The target was DUF724 domain-containing protein 4-like from Camelina sativa.

Target sequence: MTLILYTIKAILIVDVPPPGSGEDIVLPFTKTLDYWKEYELSEFYNRIPQRPHFRPLFYSLGIFREWVALSLTMTFIELTKIVDDIGEDTPRSKLDGYKEASEMLEEHGFDVKAPLSRIKELLSVVKNGLKNIIEEQKGVEKDV

Starting nanobody, numbered sequentially along the chain: EVQLVESGGGLVQAGGSLRLSCVASGILIEFSLIAWYRQPPGNERDWVATINIRMTMYADSVKGRFTVSRDNAKNTLYLQMNSLEPEDTATYYCWDFIRQIWGQGTLVTVSS

This is the structural model for those sequences.
């Protein structure tokens, strides 16, 4: 087990083509945990139909694959809830973290277009707000 | 870049307690799947506990004695270790399952 964990860090998820449809998805694990029903019935999970492939997990420890996949599913649900409620006052460090988490989920086949679009919109407002403050400071200093 | 840094290890008497910290950077701890592992002297790394956004799991050898928690504002994970036994002597590591990153480790020595 420990040897596999060290080796997996060196193996990148790579060359398997994406499946063509939901019927074609081959998961790297079998769903055996009762928690799947709870999470897959969540309102936030079903807002847009989700068909994650979890393809990066083919190169991870086999006995932990289902647990990691379930954890990613829970993360998707929680990220979606949080991003629904954030606004322009959200710190940039949080927005960067939400973006990183969304991109990680996207690598596993979650549809994160909506939360990513919202996060990017907010990052643009923060950046433009700083630009406007800088331009206003320059204007005040020079108008006399 | 993602980094995990453990601290809080030290020498403690059997029956005593310690709290370990794992400070993350480059990720949000609240969206991470973090495990605590330990490596007893001369042995392999063994799984101790796992935390994700909502759930914790523990190895049977530590259930009821160890508790994971987190402080999202400090981006920090904690391992509260109570009722320590000499068999708990090890270097304790944080591991991120998804990003496959180890921390540097922190040494815990439990004397009899």
């Amino acid at each position: 087990m420990t040897l596999i964990l060290y080796t997996i860090k060196a193996i990148l998820i790579v060359d398997v083509p994406p499946p063509g449809s939901g019927e074609d998805i081959v998961l790297p694990f079998t769903k055996t945990l009762d928690y799947w029903k709870e999470y897959e019935l969540s309102e936030f999970y079903n807002r847009i139909p989700q068909r994650p492939h979890f393809r990066p997990l083919f190169y991870s420890l086999g006995i932990f694959r289902e647990w990691v996949a379930l954890s990613l599913t829970m993360t998707f649900i929680e990220l979606t809830k949080i991003v629904d409620d954030i606004g322009e006052d959200t710190p940039r460090s949080k927005l960067d973290g939400y973006k990183e988490a969304s991109e990680m989920l996207e690598e596993h086949g979650f549809d994160v277009k909506a939360p990513l679009s919202r996060i990017k919109e907010l990052l643009s407002v923060v950046k433009n707000g700083l630009k406007n403050i800088i331009e206003e400071q320059k204007g005040v200093e020079k108008d006399v | 870049e993602v980094q995990l840094v453990e601290s809080g290890g030290g020498l403690v008497q059997a029956g005593g307690s310690l709290r370990l910290s794992c400070v993350a950077s480059g990720i949000l701890i609240e969206f991470s799947l973090i495990a605590w592992y330990r490596q007893p002297p001369g042995n392999e790394r063994d799984w101790v506990a796992t935390i994700n956004i909502r759930m914790t799991m523990y190895a049977d050898s530590v259930k009821g004695r160890f508790t994971v928690s987190r402080d999202n504002a400090k981006n920090t994970l904690y391992l509260q270790m109570n009722s320590l036994e000499p068999e708990d002597t090890a270097t304790y590591y944080c591991w991120d399952f998804i990003r496959q990153i180890w921390g540097q480790g922190t040494l815990v020595t439990v004397s009899s």

All structures and binding outcomes here were computed predictions, not measurements.

## Mutant 1

The nanobody received Leu28Trp and Phe31Met in CDR1, Thr50Ile in CDR2 and Gln100Met in CDR3. Leu28 had rested on target Lys94, Gly97 and Tyr98, and Phe31 on target Thr75, Leu79, Ile82, Tyr98 and Ala101. Thr50 had touched target Trp67, while Gln100 grazed target Ser60.

Predicted affinity fell, so the starting nanobody remained the working design. Trp28 shifted to target Ser93 and Gly97, Met31 lost Thr75 and Ile82, and the other new residues contributed little contact. Poorer coverage of the hydrophobic patch around target Tyr98 was a plausible cause.

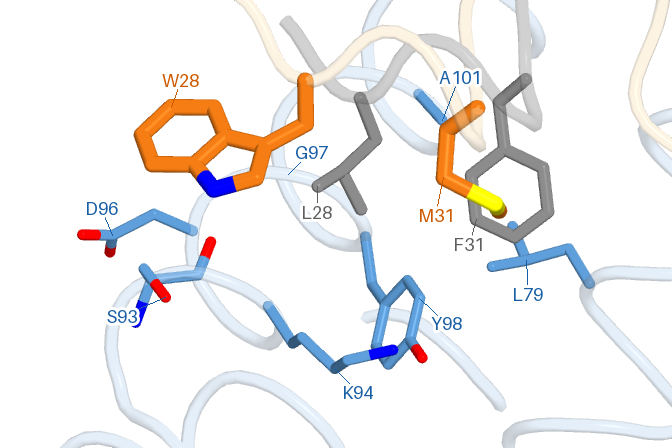
Phe31Met and Leu28Trp near target Leu79, Lys94 and Tyr98, with old side chains gray, new ones orange and target residues blue. The close-ups each come from a single predicted structure, whose polar contacts are dashed; some don't hold up in repeat predictions, and the text doesn't count them.

## Mutant 2

Leu28Gln was paired with Ile53Gly, which removed a CDR2 side chain lying against target Met74 and Glu78.

The modelled interface deteriorated sharply. Gln28 kept only target Tyr98, Gly53 hardly reached Met74, and the nanobody's Arg54 also left Met74. Both changes gave up nonpolar surface, and glycine may have loosened the loop.

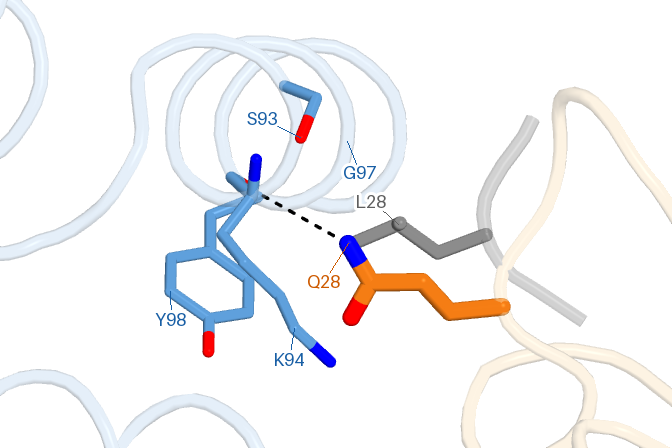
Leu28Gln beside target Lys94, Gly97 and Tyr98.

## Mutant 3

Leu28Pro and Ile53Thr revisited those sites, and Phe97Ile replaced a CDR3 ring that met target Phe64 and Val68.

This mutant scored below the working design. Pro28 retained only target Gly97, while Thr53 and Ile97 just brushed Met74 and Val68, respectively. Thinner packing across all three loops probably added up.

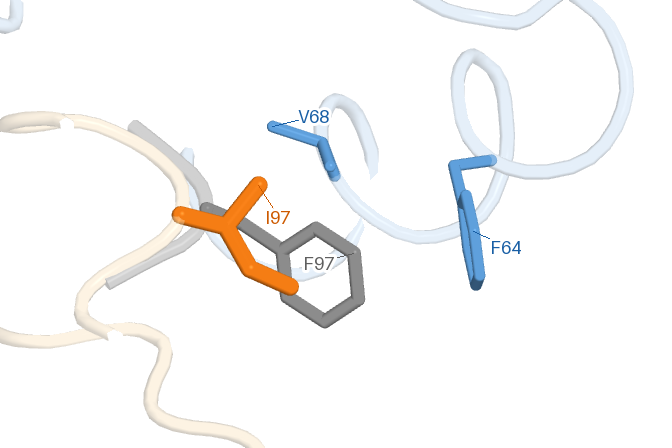
Phe97Ile with target Phe64 and Val68.

## Mutant 4

Leu33Lys altered a CDR1 residue seated on target Trp67, Val68 and Ser71. Arg54His altered one that leaned on target Met74.

The pair was predicted to diminish binding greatly. His54 found target Tyr35 and Tyr39, hydrogen bonding to the latter, but Lys33 only skimmed leucine's former site. A charge on that largely nonpolar surface was the likelier problem.

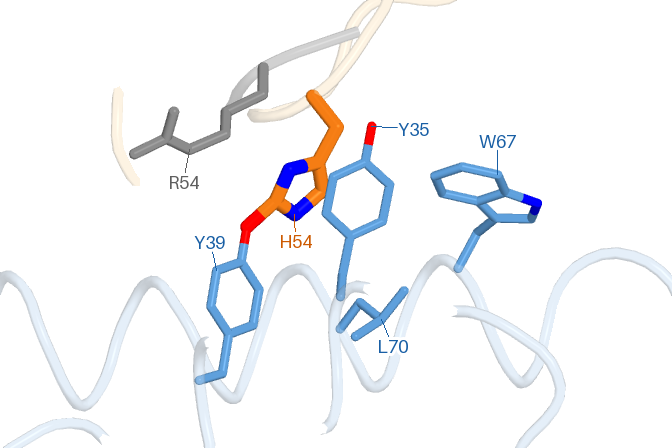
Arg54His near target Tyr35 and Tyr39, with the old binder laid onto the new pose.

## Mutant 5

Asn52Met and Arg54Tyr both lay in CDR2. Each old residue had touched target Met74, and Asn52 had also hydrogen bonded to target Ser71.

The combination was predicted to be harmless but brought no gain, and was not kept. Met52 settled against target Trp67, Leu70 and Ser71, and Tyr54 against Tyr39. The new packing may have offset the lost hydrogen bond.

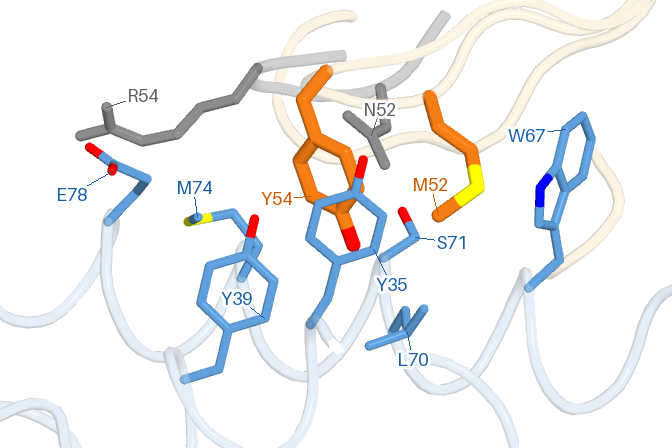
Asn52Met and Arg54Tyr among target Tyr39, Trp67, Leu70, Ser71 and Met74.

## Mutant 6

Phe31Trp enlarged the ring in the target's hydrophobic patch, while Asn52Ser shortened the partner of target Ser71.

Predicted affinity dropped steeply. Trp31 gained target Glu78 but lost Thr75 and Ala101, and the nanobody's Leu28 came off target Tyr98. Ser52 neither hydrogen bonded nor packed well. The bigger ring may have displaced CDR1 while serine left a gap.

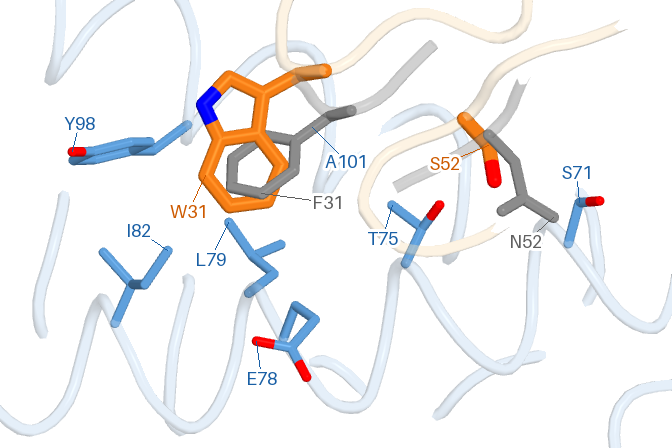
Phe31Trp and Asn52Ser with target Ser71, Thr75, Glu78 and Tyr98.

## Mutant 7

Leu28Tyr and Phe31Gln changed the CDR1 residues on target Tyr98. Asn52Val and Arg54Phe changed CDR2 residues on target Met74.

The mutant scored far below the working design. Its placement on the target was too uncertain for contacts to explain why, although a polar glutamine would be expected to suit the hydrophobic patch poorly.

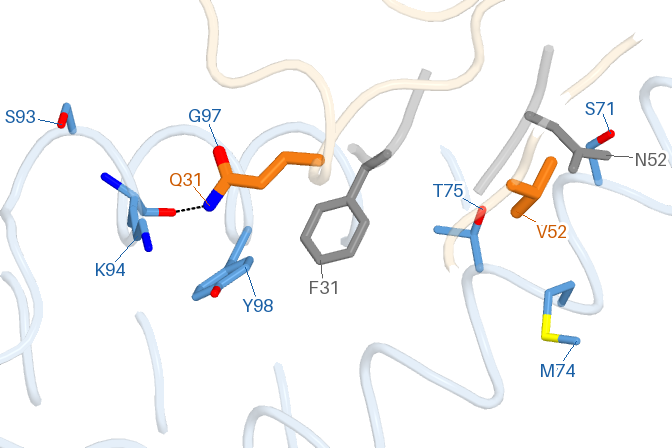
Phe31Gln and Asn52Val with target Ser71, Met74, Thr75 and Tyr98.

## Mutant 8

Phe31Ile and Ile53Phe came with Ile98Leu in CDR3. Phe31 had spanned the patch from target Thr75 to Ala101, Ile53 had met Met74 and Glu78, and Ile98 had met Leu72 and Met104.

The set was predicted to be harmful. Phe53 added target Thr75 and Leu98 added Val68, but Ile31 held only Tyr98 and Ala101. Isoleucine, branched close to the backbone, seemed a poor shape for reaching across the patch.

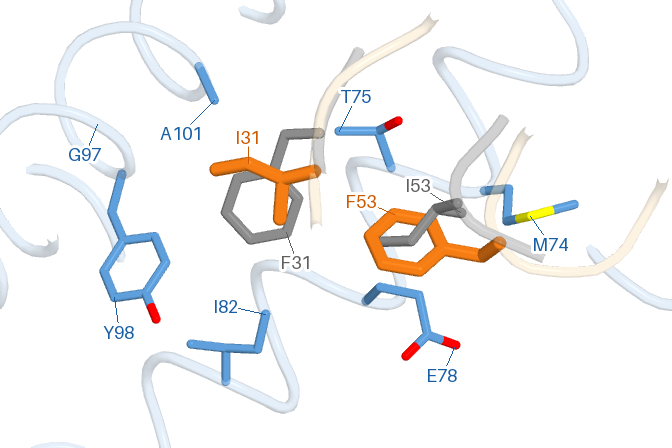
Phe31Ile and Ile53Phe near target Met74, Thr75, Glu78, Tyr98 and Ala101.

## Mutant 9

Leu28Asp put an acid where leucine had lain on target Lys94, Gly97 and Tyr98. Asn52Thr replaced the amide bonded to target Ser71.

Predicted affinity fell a long way, and no reliable binding arrangement emerged. Exchanging nonpolar packing for a charge may have been costly, but the changes could not be separated.

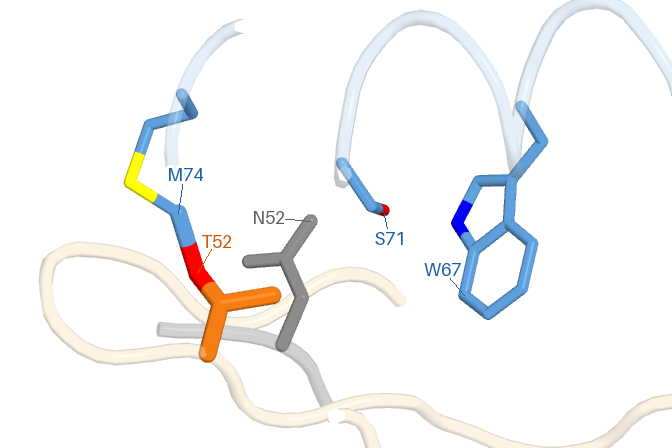
Asn52Thr beside target Trp67, Ser71 and Met74.

## Mutant 10

This mutant combined Gly26Pro, Phe31Arg and Arg99Lys. Gly26 in CDR1 had grazed target Glu100, Arg99 in CDR3 had formed a salt bridge with it, and Phe31 had covered the hydrophobic patch.

The changes were predicted to be very harmful. The model could not place the nanobody with confidence, so burial of Arg31's charge remained only a suspected cause.

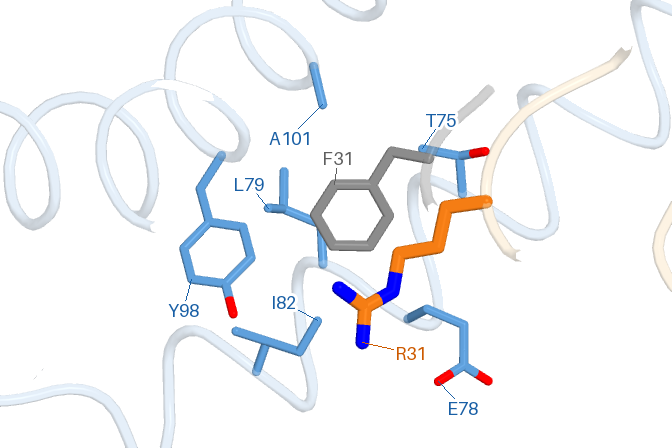
Phe31Arg with target Leu79, Ile82, Tyr98 and Ala101.

## Mutant 11

Leu33Gly, Phe97Ile and Arg99Ile replaced the two residues resting on target Val68 and the salt bridge partner of target Glu100.

The modelled interface deteriorated badly. Ile97 touched target Trp67 and Val68, but Gly33 and Ile99 made no lasting contact. Losing the salt bridge probably hurt, perhaps along with packing that nothing replaced.

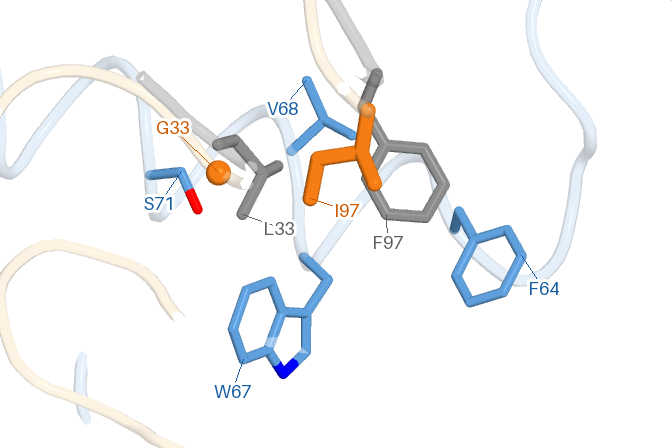
Phe97Ile and Leu33Gly near target Phe64, Trp67, Val68 and Ser71.

## Mutant 12

Phe31Leu put an aliphatic side chain in place of the ring on the hydrophobic patch. Met57Lys changed a CDR2 residue lying on target Trp67.

The pair was predicted to boost binding and became the working design. Leu31 contacted target Thr75, Glu78 and Tyr98, with a backbone hydrogen bond to Thr75, while Lys57 stayed on Trp67. The nanobody's Ile53 also reached Thr75, and Arg54 moved from Met74 to a salt bridge with target Glu38. Leucine may have let the loops sit closer, though lysine's share was unknown.

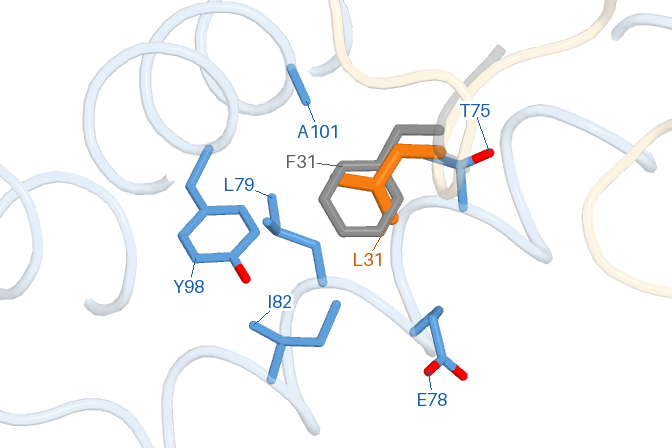
Phe31Leu among target Thr75, Glu78, Leu79 and Tyr98.

## Mutant 13

Leu28Ile, Arg54Gln and Met55Lys followed. Leu28 had remained on target Lys94, Gly97 and Tyr98. In CDR2, Arg54 had paired with target Glu38, close to the like charge of Lys81, and Met55 had covered Trp67 and Met74.

Predicted affinity fell heavily. Ile28 preserved leucine's contacts, but Gln54 traded the salt bridge for target Met74, and Lys55 turned to hydrogen bond with Tyr35. Pulling position 55 off its hydrophobic partners was a likely contributor.

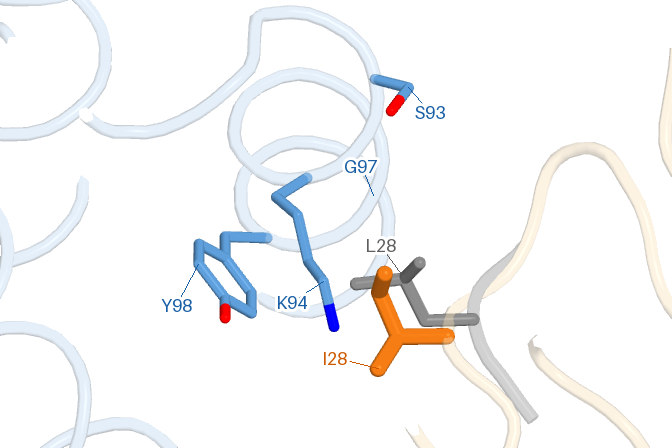
Leu28Ile against target Lys94, Gly97 and Tyr98.

## Mutant 14

Ile34Leu changed a CDR1 residue with no stable target contact. Ile53Pro, Arg54Lys and Met55Ile changed the CDR2 stretch touching, in turn, target Thr75 and Glu78, Glu38, and Trp67 and Met74.

The modelled interface improved, and all four changes were carried forward. Leu34 stayed out of contact and Pro53 kept isoleucine's partners. Lys54 lay along target Tyr39 and Met74 with a salt bridge to Glu78, and Ile55 added Tyr35. The nanobody's Leu31 now also reached target Leu79, Ile82 and Ala101. A stiffer, better-packed CDR2 may have seated the nanobody more snugly.

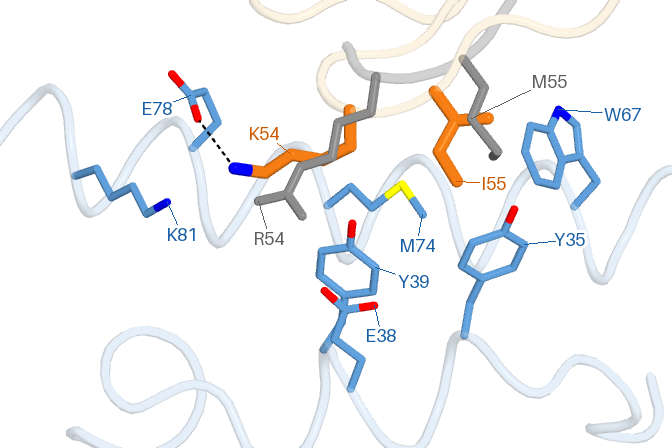
Arg54Lys and Met55Ile with target Tyr35, Tyr39, Trp67, Met74 and Glu78.

## Mutant 15

Leu33Ala, Phe97Glu and Ile98Tyr were made together. Leu33 had touched target Val68 and Ser71, Phe97 had touched Val68, and Ile98 had touched Leu72 and Met104.

Predicted affinity rose, making this the working design. The nanobody's Tyr98 lay against target Val68, Ser71, Leu72, Thr75 and Met104, hydrogen bonding to Thr75 and to the backbone of Ser71 and Leu72. Glu97 hydrogen bonded to target Trp67, Ala33 made little contact, and Lys54 lost its salt bridge. Tyrosine's mix of ring and hydroxyl probably suited this helical surface, with alanine perhaps making room.

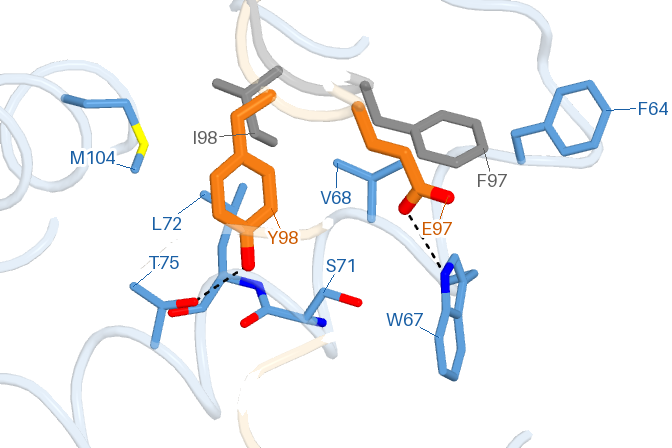
Ile98Tyr and Phe97Glu with target Trp67, Val68, Ser71, Leu72, Thr75 and Met104.

## Mutant 16

Lys54Ile and Glu97Tyr removed charges from the residue on target Tyr39 and Met74 and from the one bonded to target Trp67.

The mutant scored level with the working design, which was retained. Ile54 kept lysine's partners, and Tyr97 packed against target Trp67 and Val68, while the nanobody's Lys57 left Trp67. Neither charge appeared essential where packing could substitute.

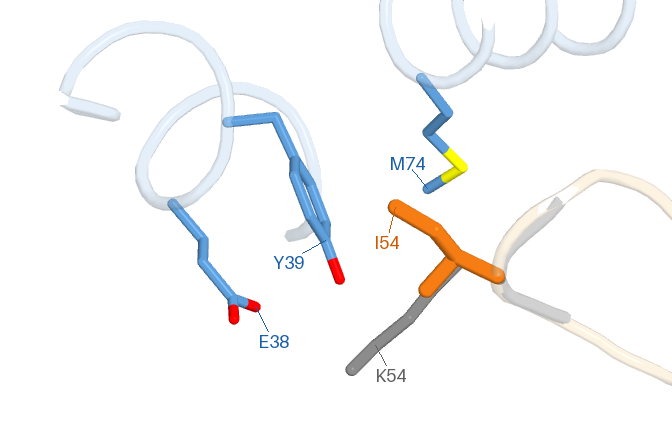
Lys54Ile near target Glu38, Tyr39 and Met74.

## Mutant 17

The changes were Ala33Asn, Lys54Arg, Ile55Glu and Tyr98Val. Ala33 had brushed target Ser71, Lys54 had lain on Tyr39 and Met74, and Ile55 on Tyr35, Trp67 and Met74. The nanobody's Tyr98 had held the hydrogen bond network around target Ser71 and Thr75.

Together they were predicted to diminish binding severely. Asn33 met target Ser71 and Arg54 paired with Glu38, but Val98 kept only Leu72 and Met104, without hydrogen bonds. Glu55, like lysine before it, bonded to target Tyr35 and abandoned Trp67 and Met74. The losses at 55 and 98 probably outweighed the gains.

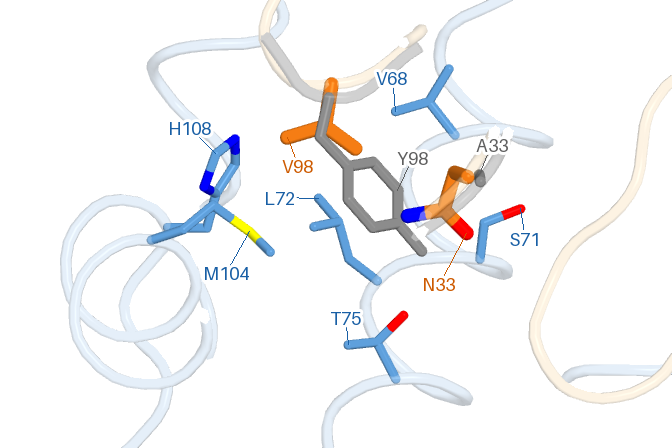
Tyr98Val and Ala33Asn with target Val68, Ser71, Leu72, Thr75 and Met104.

## Best design and target preferences

Mutant 15 was the best design, with a confidently modelled interface and predicted binding far above the start. It carried Phe31Leu, Leu33Ala, Ile34Leu, Ile53Pro, Arg54Lys, Met55Ile, Met57Lys, Phe97Glu and Ile98Tyr.

Final sequence: EVQLVESGGGLVQAGGSLRLSCVASGILIELSALAWYRQPPGNERDWVATINPKITKYADSVKGRFTVSRDNAKNTLYLQMNSLEPEDTATYYCWDEYRQIWGQGTLVTVSS

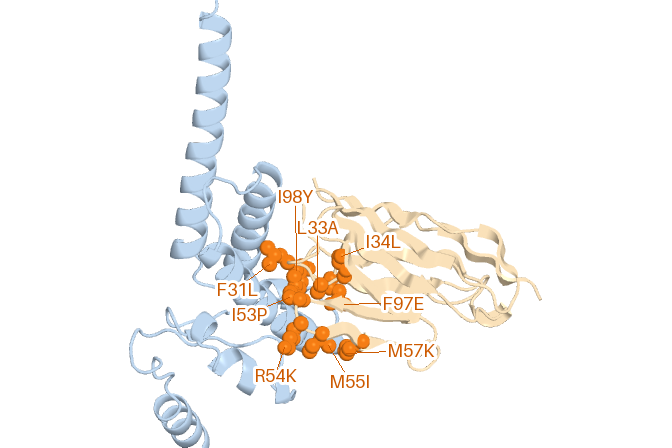
The whole final complex, with the target pale blue, the binder pale orange and side chains that differ from the start as orange spheres.

No change was tested alone, so these preferences were inferences. The predictions favored leucines at nanobody positions 28 and 31 to cover the hydrophobic patch around target Tyr98, and a nonpolar residue at 55 on target Trp67 and Met74. They favored tyrosine at 98, both packing and hydrogen bonding around target Ser71, Leu72 and Thr75, alongside a small residue at 33. Proline suited 53, and Asn52 and Arg99 were worth keeping for their bonds to target Ser71 and Glu100. Positions 54 and 97 tolerated either charged or hydrophobic side chains.

The predictions argued against polar or charged residues at 28 and 31, tryptophan at either, charges at 33 or 55, glycine at 33 or 53, and shortening 52. A new hydrogen bond generally did not appear to repay the loss of hydrophobic packing.